The starting design is a nanobody (VHH) directed against a glutaredoxin domain-containing protein.

Target sequence: MTNVATVYSTTTCPYCTMMKNYLTEQNIEFEEVLLTTEEEKKKLVEETGQMGVPQTKLNGKWILGFNPEAVQEALKG

Starting nanobody: QVQLVESGGALVQPGGSLRLSCAASGFTISTYDMRWYRQAPGKEREWVAAIAAIRGVTTYEDSVKGRFTISRDDARNTVYLQMNSLKPEDTAVYYCAADEVPENGWYNFDEDGLHWGQGTQVTVSS

The predicted pose of the binder on its target:
């Protein structure tokens, strides 16, 4: 598996922690983009239309929220 | 009707401990994320801690890590904030908030959509 995910997160967000732990448990490489300012949050919302986290980009697909099923679906292709 | 009622706020000396309670009615907290916020006089409300409905994962603001513990008791429909090693800068009105969790687990940026309690005053002073 050579898939690399990007996880957009905040420090407040328990589901961001859960998603990162899940990706680690599944041996999926990822990088974290920690949103620390309102401007950073606004830029993410402008791209995805979604007012929250986690938002995970994997294999060209956006996965919203803590969603292991969607992660597995994205790995299939 | 949905209601959150905080209690346990008190005047306490520095280094002391308090346990805040947030009792929910009109809904069951089992499918809700629960959060604590606080607001000091003249300051903006700030997030303190959160506990997820799914698997009970917790997060804390840096200045309270190791001193505060959020927990939930779904059977009593109540969430708690155990506050140890209290400092004068912890003085604030503490608010409980609830966010209904969709199936996917989602942390909503829009705080206006949360259910809010009315707050309980914590004062840390010698």
């Amino acid at each position: 598996m050579t898939n690399v995910a990007t996880v957009y997160s905040t420090t407040t967000c328990p589901y961001c922690t859960m998603m990162k732990n899940y990706l680690t448990e599944q041996n999926i490489e990822f990088e974290e983009v920690l949103l620390t300012t309102e401007e950073e949050k606004k830029k993410l919302v402008e791209e995805t239309g979604q007012m929250g986290v986690p938002q995970t980009k994997l294999n060209g697909k956006w996965i919203l929220g803590f969603n292991p099923e969607a992660v597995q679906e994205a790995l299939k292709g | 009707q949905v209601q959150l009622v905080e209690s346990g706020g008190a005047l306490v000396q520095p280094g002391g401990s308090l346990r805040l309670s947030c009792a929910a009615s009109g809904f069951t907290i089992s499918t809700y994320d629960m959060r604590w916020y606080r607001q000091a006089p003249g300051k903006e409300r700030e997030w303190v801690a959160a506990i997820a409905a799914i698997r009970g994962v917790t997060t804390y603001e840096d200045s309270v890590k190791g001193r505060f513990t959020i927990s939930r008791d779904d059977a009593r429909n109540t969430v708690y904030l155990q506050m140890n090693s209290l400092k004068p800068e912890d003085t604030a009105v503490y608010y409980c908030a609830a966010d209904e969790v969709p199936e996917n687990g989602w942390y909503n940026f829009d705080e206006d959509g949360l259910h809010w309690g009315q707050g309980t005053q914590v004062t840390v002073s010698s």

All structures and effects on binding described here come from a computer model, and none has been measured. Residues are numbered sequentially along each chain, without an antibody numbering scheme.

The nanobody covers two neighbouring patches. Its CDR2 lies against the helix carrying target P14, Y15 and M18, and D33 of CDR1 hydrogen-bonds to that Y15. Its CDR3 follows the target loops around Q50 to V53 and G65 to N67, presenting the aromatic residues W106, Y107 and F109 and forming backbone hydrogen bonds with target M51, V53 and F66. Each trial makes one substitution in the best design so far.

## Trial 1: W106F

W106 in CDR3 spreads over target Q50, M51, G52, V53, Q55, L64 and G65. With phenylalanine in its place, predicted affinity increases, and W106F is carried forward. The smaller ring keeps the target stretch from Q50 to V53 and gives up the rest, while binder Y107 loses a hydrogen bond to target T12. These losses do not explain the gain, though a single ring may fit the loop more comfortably.

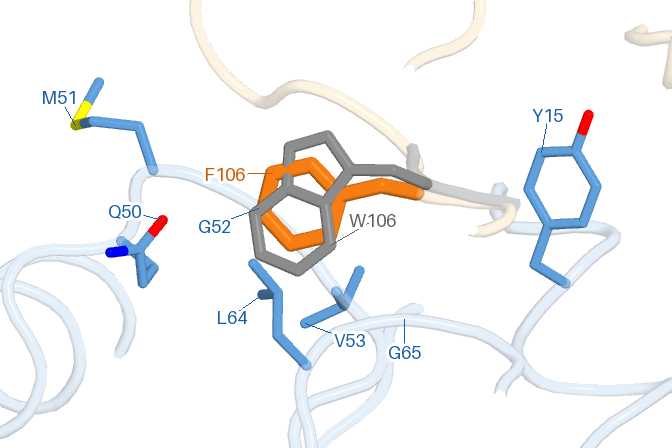
W106F, with the old side chain in gray, the new one in orange, and target residues including Q50, M51, G52 and V53 in blue. Only one of the repeated predictions is pictured each time, with dashes for its possible hydrogen bonds; the text follows the consensus of the predictions, so the two can differ.

## Trial 2: F106G

Glycine removes the ring that now rests on target Q50 to V53. By the model, this design is far less likely to bind, so F106 stays. The nanobody can no longer be placed reliably on the target. Losing the nonpolar surface probably removes an anchor, and glycine may also loosen CDR3.

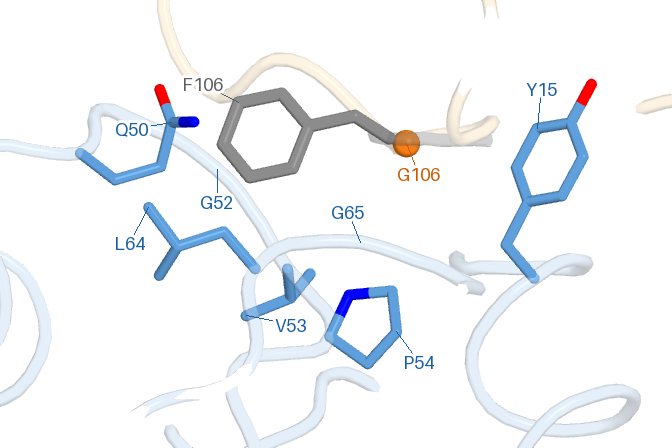
F106G beside target Q50, G52, V53, L64 and G65.

## Trial 3: A50V

A50 in CDR2, whose methyl group touches target P14, becomes valine. The substitution is expected to help and joins the best design so far. V50 meets the same proline, and the backbone of binder A53 gains a hydrogen bond to target Y15. A somewhat larger nonpolar group plausibly fills spare room beside the proline ring and settles CDR2 against the helix.

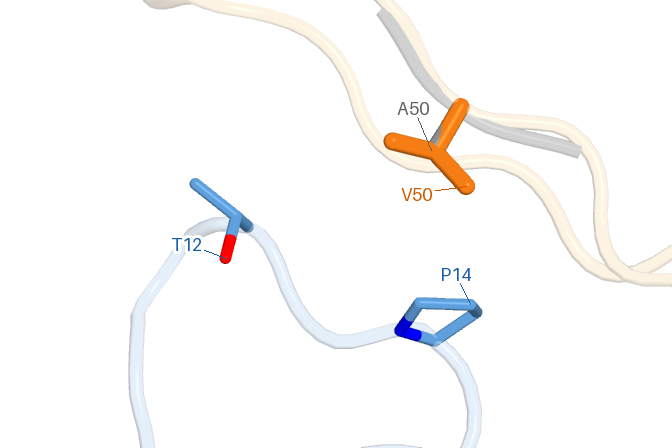
A50V with target T12 and P14.

## Trial 4: R55G

In the best design so far, R55 of CDR2 lies against target M18 and F66. Replacing it with glycine leaves predicted affinity about the same, and arginine is retained. G55 has no consistent contact with the target, which suggests that the arginine's contacts contribute little overall.

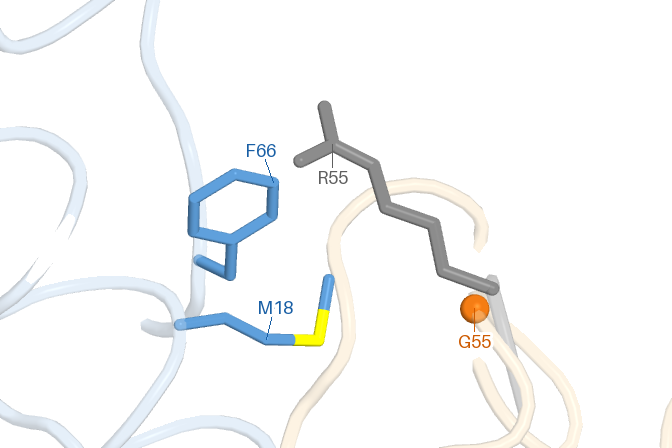
R55G near target M18 and F66.

## Trial 5: A53V

This trial puts valine at CDR2 position 53, where alanine hydrogen-bonds through its backbone to target Y15. The model finds binding about as likely as before, and the substitution is not kept. V53 only grazes the tyrosine and the hydrogen bond is gone, so that bond may be worth little by itself.

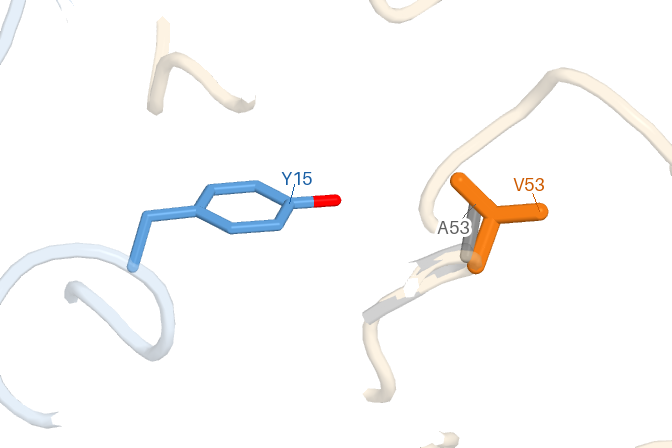
A53V next to target Y15.

## Trial 6: D110G

D110 in CDR3 makes only glancing contact with target M51. When it becomes glycine, predicted affinity decreases, so the aspartate stays. G110 is just as marginal at the interface, but its neighbour F109 loses contact with target T10. The aspartate may matter indirectly, holding the loop in a shape that flexible glycine maintains less well.

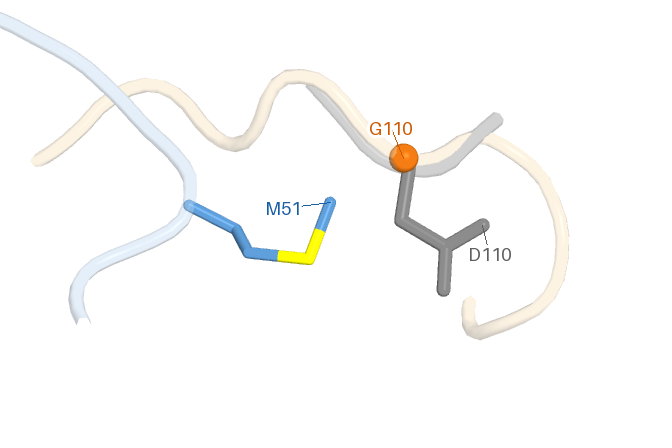
D110G alongside target M51.

## Trial 7: F109Y

F109 in CDR3 nestles among target T10, K41, V45, M51, G52 and V53, with a backbone hydrogen bond to M51. Adding a hydroxyl to make tyrosine is expected to hurt, and the substitution is dropped. Y109 keeps the backbone bond but loses target T10 and V45, and binder F106 parts from target Q50. The polar hydroxyl probably suits this largely nonpolar site poorly and shifts the ring.

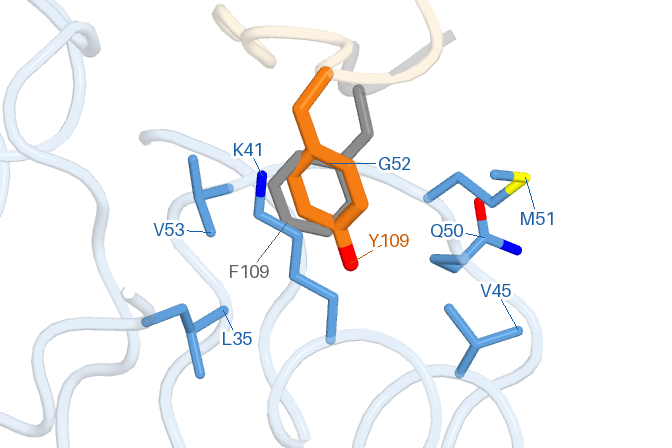
F109Y among target L35, K41, V45, M51 and V53.

## Trial 8: Y107E

Glutamate replaces Y107 of CDR3, which covers target T12, C13, P14 and V53 and pairs with the backbone of V53. Predicted affinity falls sharply, and tyrosine remains. E107 keeps the backbone pairing, touches target C13 and hydrogen-bonds to T12, but the other packing is lost. Binder F106 and F109 also lose target Q50 and T10, respectively. A new hydrogen bond seems poor compensation for removing a ring and partly burying a charge.

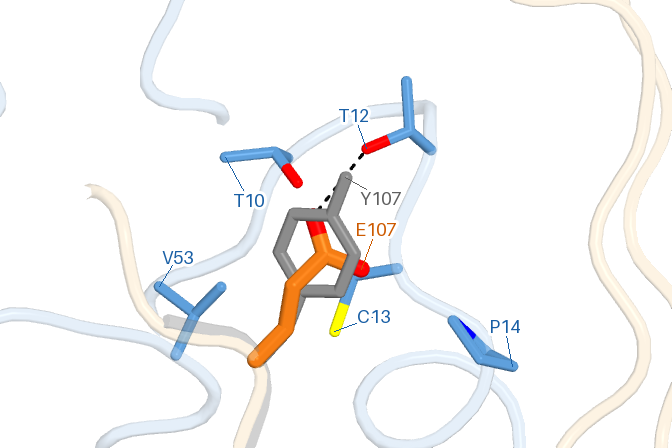
Y107E with target T12, C13, P14 and V53.

## Trial 9: R55E

This substitution reverses the charge of binder R55, which leans on target M18 and F66. It is expected to make little difference and is not adopted. E55 still reaches M18, though not F66. Since arginine, glycine and glutamate fare alike, neither charge nor side-chain length appears important here.

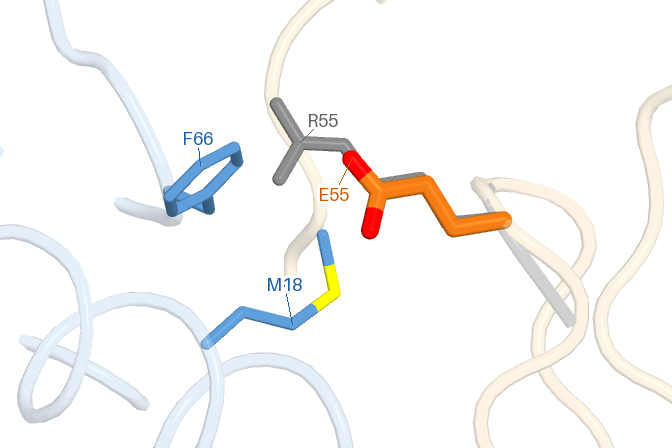
R55E beside target M18 and F66.

## Trial 10: T59I

T59 in CDR2 touches target T12 and P14 and hydrogen-bonds to the T12 backbone. With isoleucine there, predicted affinity is essentially unchanged, and threonine is kept. I59 has no hydroxyl for that bond and sits against target C13 and P14, while binder R55 loses target F66. Nonpolar contact may roughly offset the missing hydrogen bond.

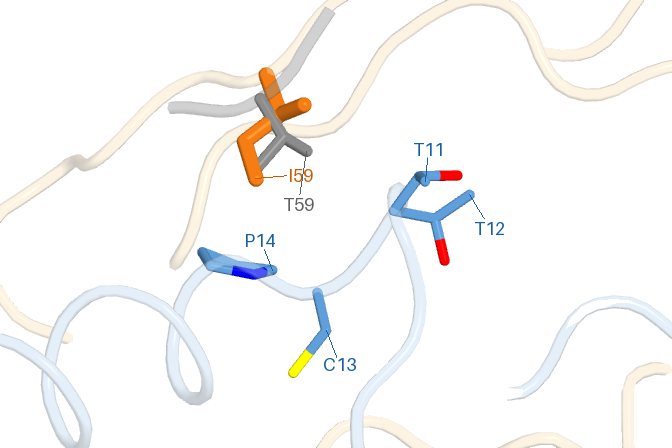
T59I near target T11, T12, C13 and P14.

## Trial 11: G105P

G105 in CDR3, which shares a backbone hydrogen bond with target F66, becomes proline. The design is about as likely to bind, by the model, so glycine stays. P105 preserves the bond and adds ring contacts with target Y15 and F66. However, binder A53 and V101 lose their interactions with Y15, and binder R55 loses F66, so gains and losses may cancel.

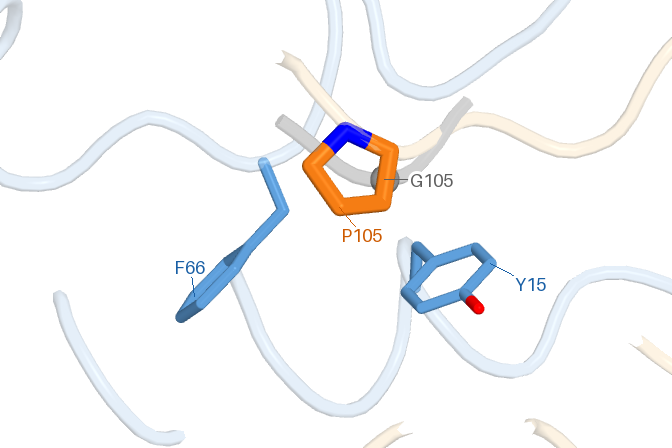
G105P with target Y15 and F66.

## Trial 12: F109H

Histidine takes the place of binder F109 in the site lined by target T10, K41, V45 and M51 to V53. A large decrease in predicted affinity follows, and F109 is retained. The model yields no trustworthy arrangement of the complex from which to read contacts. A smaller, more polar ring is probably costly to bury here, in line with the result for tyrosine.

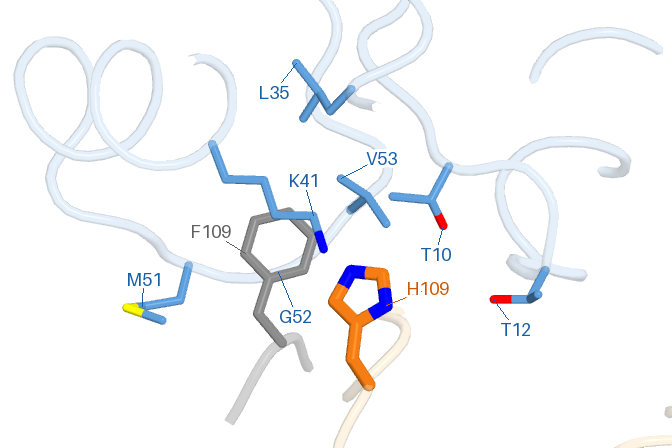
F109H among target T10, L35, K41, M51 and V53.

## Trial 13: V50I

Binder V50, in contact with target P14, grows by one carbon to isoleucine. This is expected to hurt, so valine stays. I50 reaches target T12 as well as P14, while binder Y107 regains its hydrogen bond to T12 but comes away from P14. The extra bulk may crowd the tyrosine, making valine the best fit of the three sizes tried.

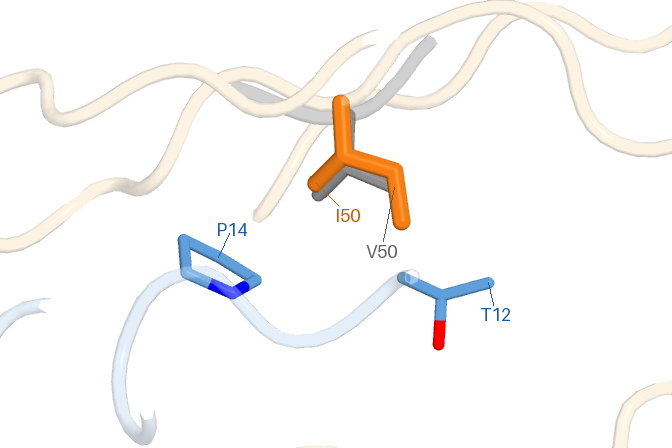
V50I beside target T12 and P14.

## Trial 14: F109W

Tryptophan enlarges the ring that binder F109 sets against target T10, K41, V45 and M51 to V53. Predicted affinity holds about level, and the substitution is not carried forward. W109 keeps all those contacts and adds target L35. Elsewhere, binder N104 gains a backbone hydrogen bond with target F66, and binder F106 loses target Q50. The site appears to accept a larger ring provided it is mostly hydrophobic.

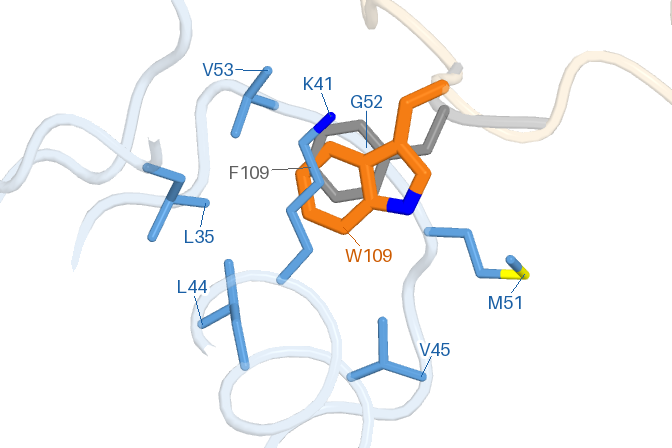
F109W surrounded by target L35, K41, L44, V45, M51 and V53.

## Trial 15: Y107R

Binder Y107, whose ring lies over target T12, C13, P14 and V53, becomes arginine. The model rates binding much less likely, and tyrosine stays. R107 keeps only the backbone bond to V53. Binder T59 loses its hold on target T12, and binder A53 its bond to target Y15. New contacts from binder W47, V57 and N104 to target T11, T17 and F66, respectively, do not compensate. Taken with glutamate, this suggests that a flexible charged chain of either sign cannot stand in for the ring.

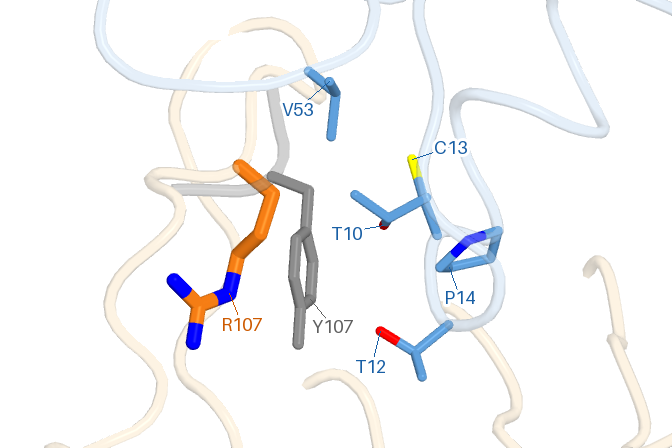
Y107R near target T12, C13, P14 and V53.

## Trial 16: V57E

V57 in CDR2 rests against target P14 and M18. Changing it to glutamate increases predicted affinity, and V57E enters the best design so far. E57 touches the same two residues, and W47 in the binder's framework gains contact with target T11. No salt bridge or hydrogen bond appears that would explain the gain. Possibly the glutamate's methylene groups preserve the packing while its carboxylate stays in water.

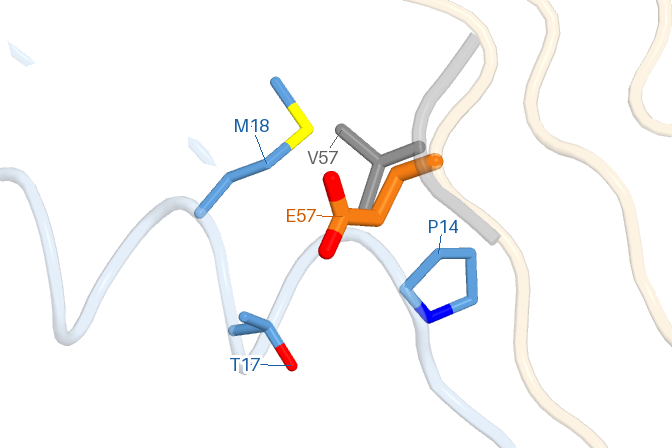
V57E with target P14, T17 and M18.

## Trial 17: N108T

N108 in CDR3, which only brushes target M51 and G52, is exchanged for threonine. The expected effect on binding is negligible, so asparagine remains. T108 forms a hydrogen bond to the backbone of target M51. That bond may simply replace one with water, for little net benefit.

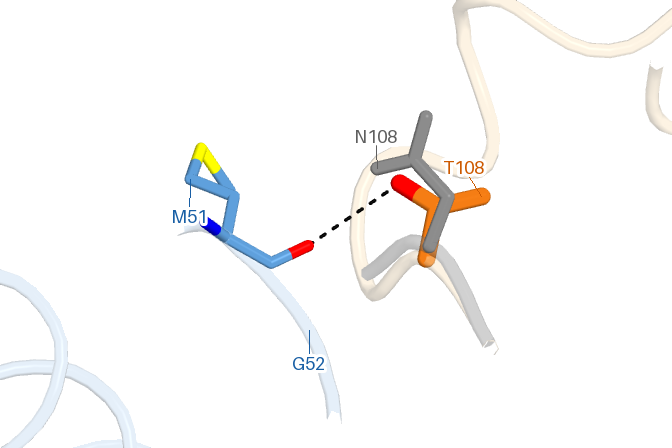
N108T next to target M51 and G52.

## Trial 18: Y107W

In the best design so far, Y107 touches target T12 and C13 and keeps its backbone bond with target V53. Substituting tryptophan lowers predicted affinity, and tyrosine is kept. W107 retains those interactions, adds target P14 and V53, and hydrogen-bonds to T12, while binder W47 loses target T11. The richer contacts do not account for the decrease, although the bulkier ring may strain the surrounding fit.

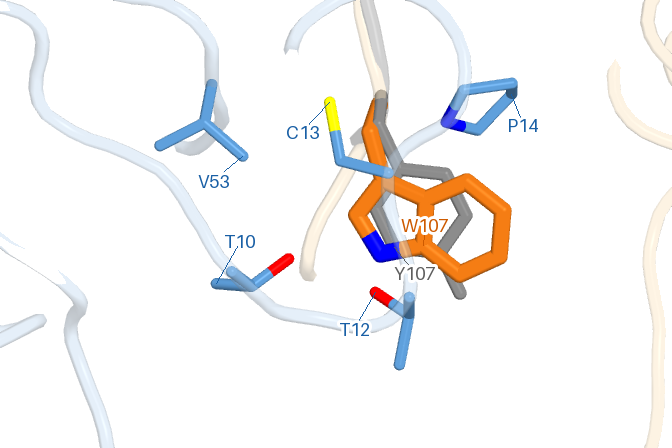
Y107W among target T10, T12, C13, P14 and V53.

## The resulting design

The best design overall carries W106F, A50V and V57E. Its predicted affinity is far higher than that of the starting design, and its interface is modelled with confidence.

Final nanobody: QVQLVESGGALVQPGGSLRLSCAASGFTISTYDMRWYRQAPGKEREWVAVIAAIRGETTYEDSVKGRFTISRDDARNTVYLQMNSLKPEDTAVYYCAADEVPENGFYNFDEDGLHWGQGTQVTVSS

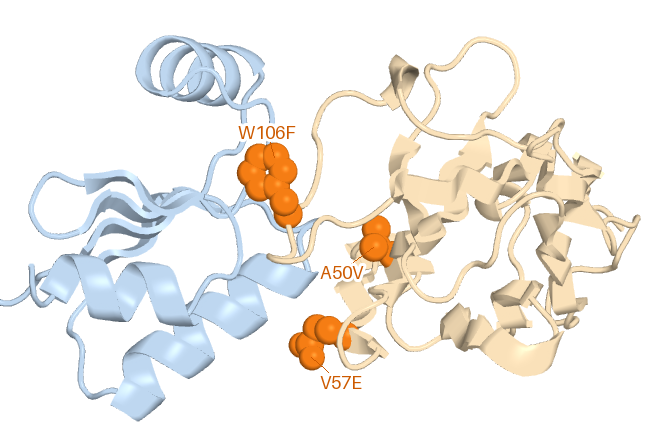
The whole final complex, with the target in pale blue, the binder in pale orange, and the side chains of F106, V50 and E57 as orange spheres.

## What the target wants from a binder

The predictions favor an interface carried by three aromatic residues in CDR3, supported by backbone hydrogen bonds to target M51, V53 and F66. Binder position 106 does best with phenylalanine against target Q50 to V53, and position 107 with tyrosine beside target T12 and C13. Tryptophan is less favorable at both. Position 109 needs a large hydrophobic ring, either phenylalanine or tryptophan, near target V45 and M51.

In CDR2, the model prefers valine at 50 against target P14, and glutamate over valine at 57 beside target P14 and M18. Binder positions 53, 55, 59, 105 and 108 tolerate the substitutions tried without predicted gain.

The predictions argue against glycine at binder 106 or 110, a charge at 107, tyrosine or histidine at 109, and the extra bulk of isoleucine at 50. They favor matching each side chain's size and polarity to its site over simply adding contacts or hydrogen bonds.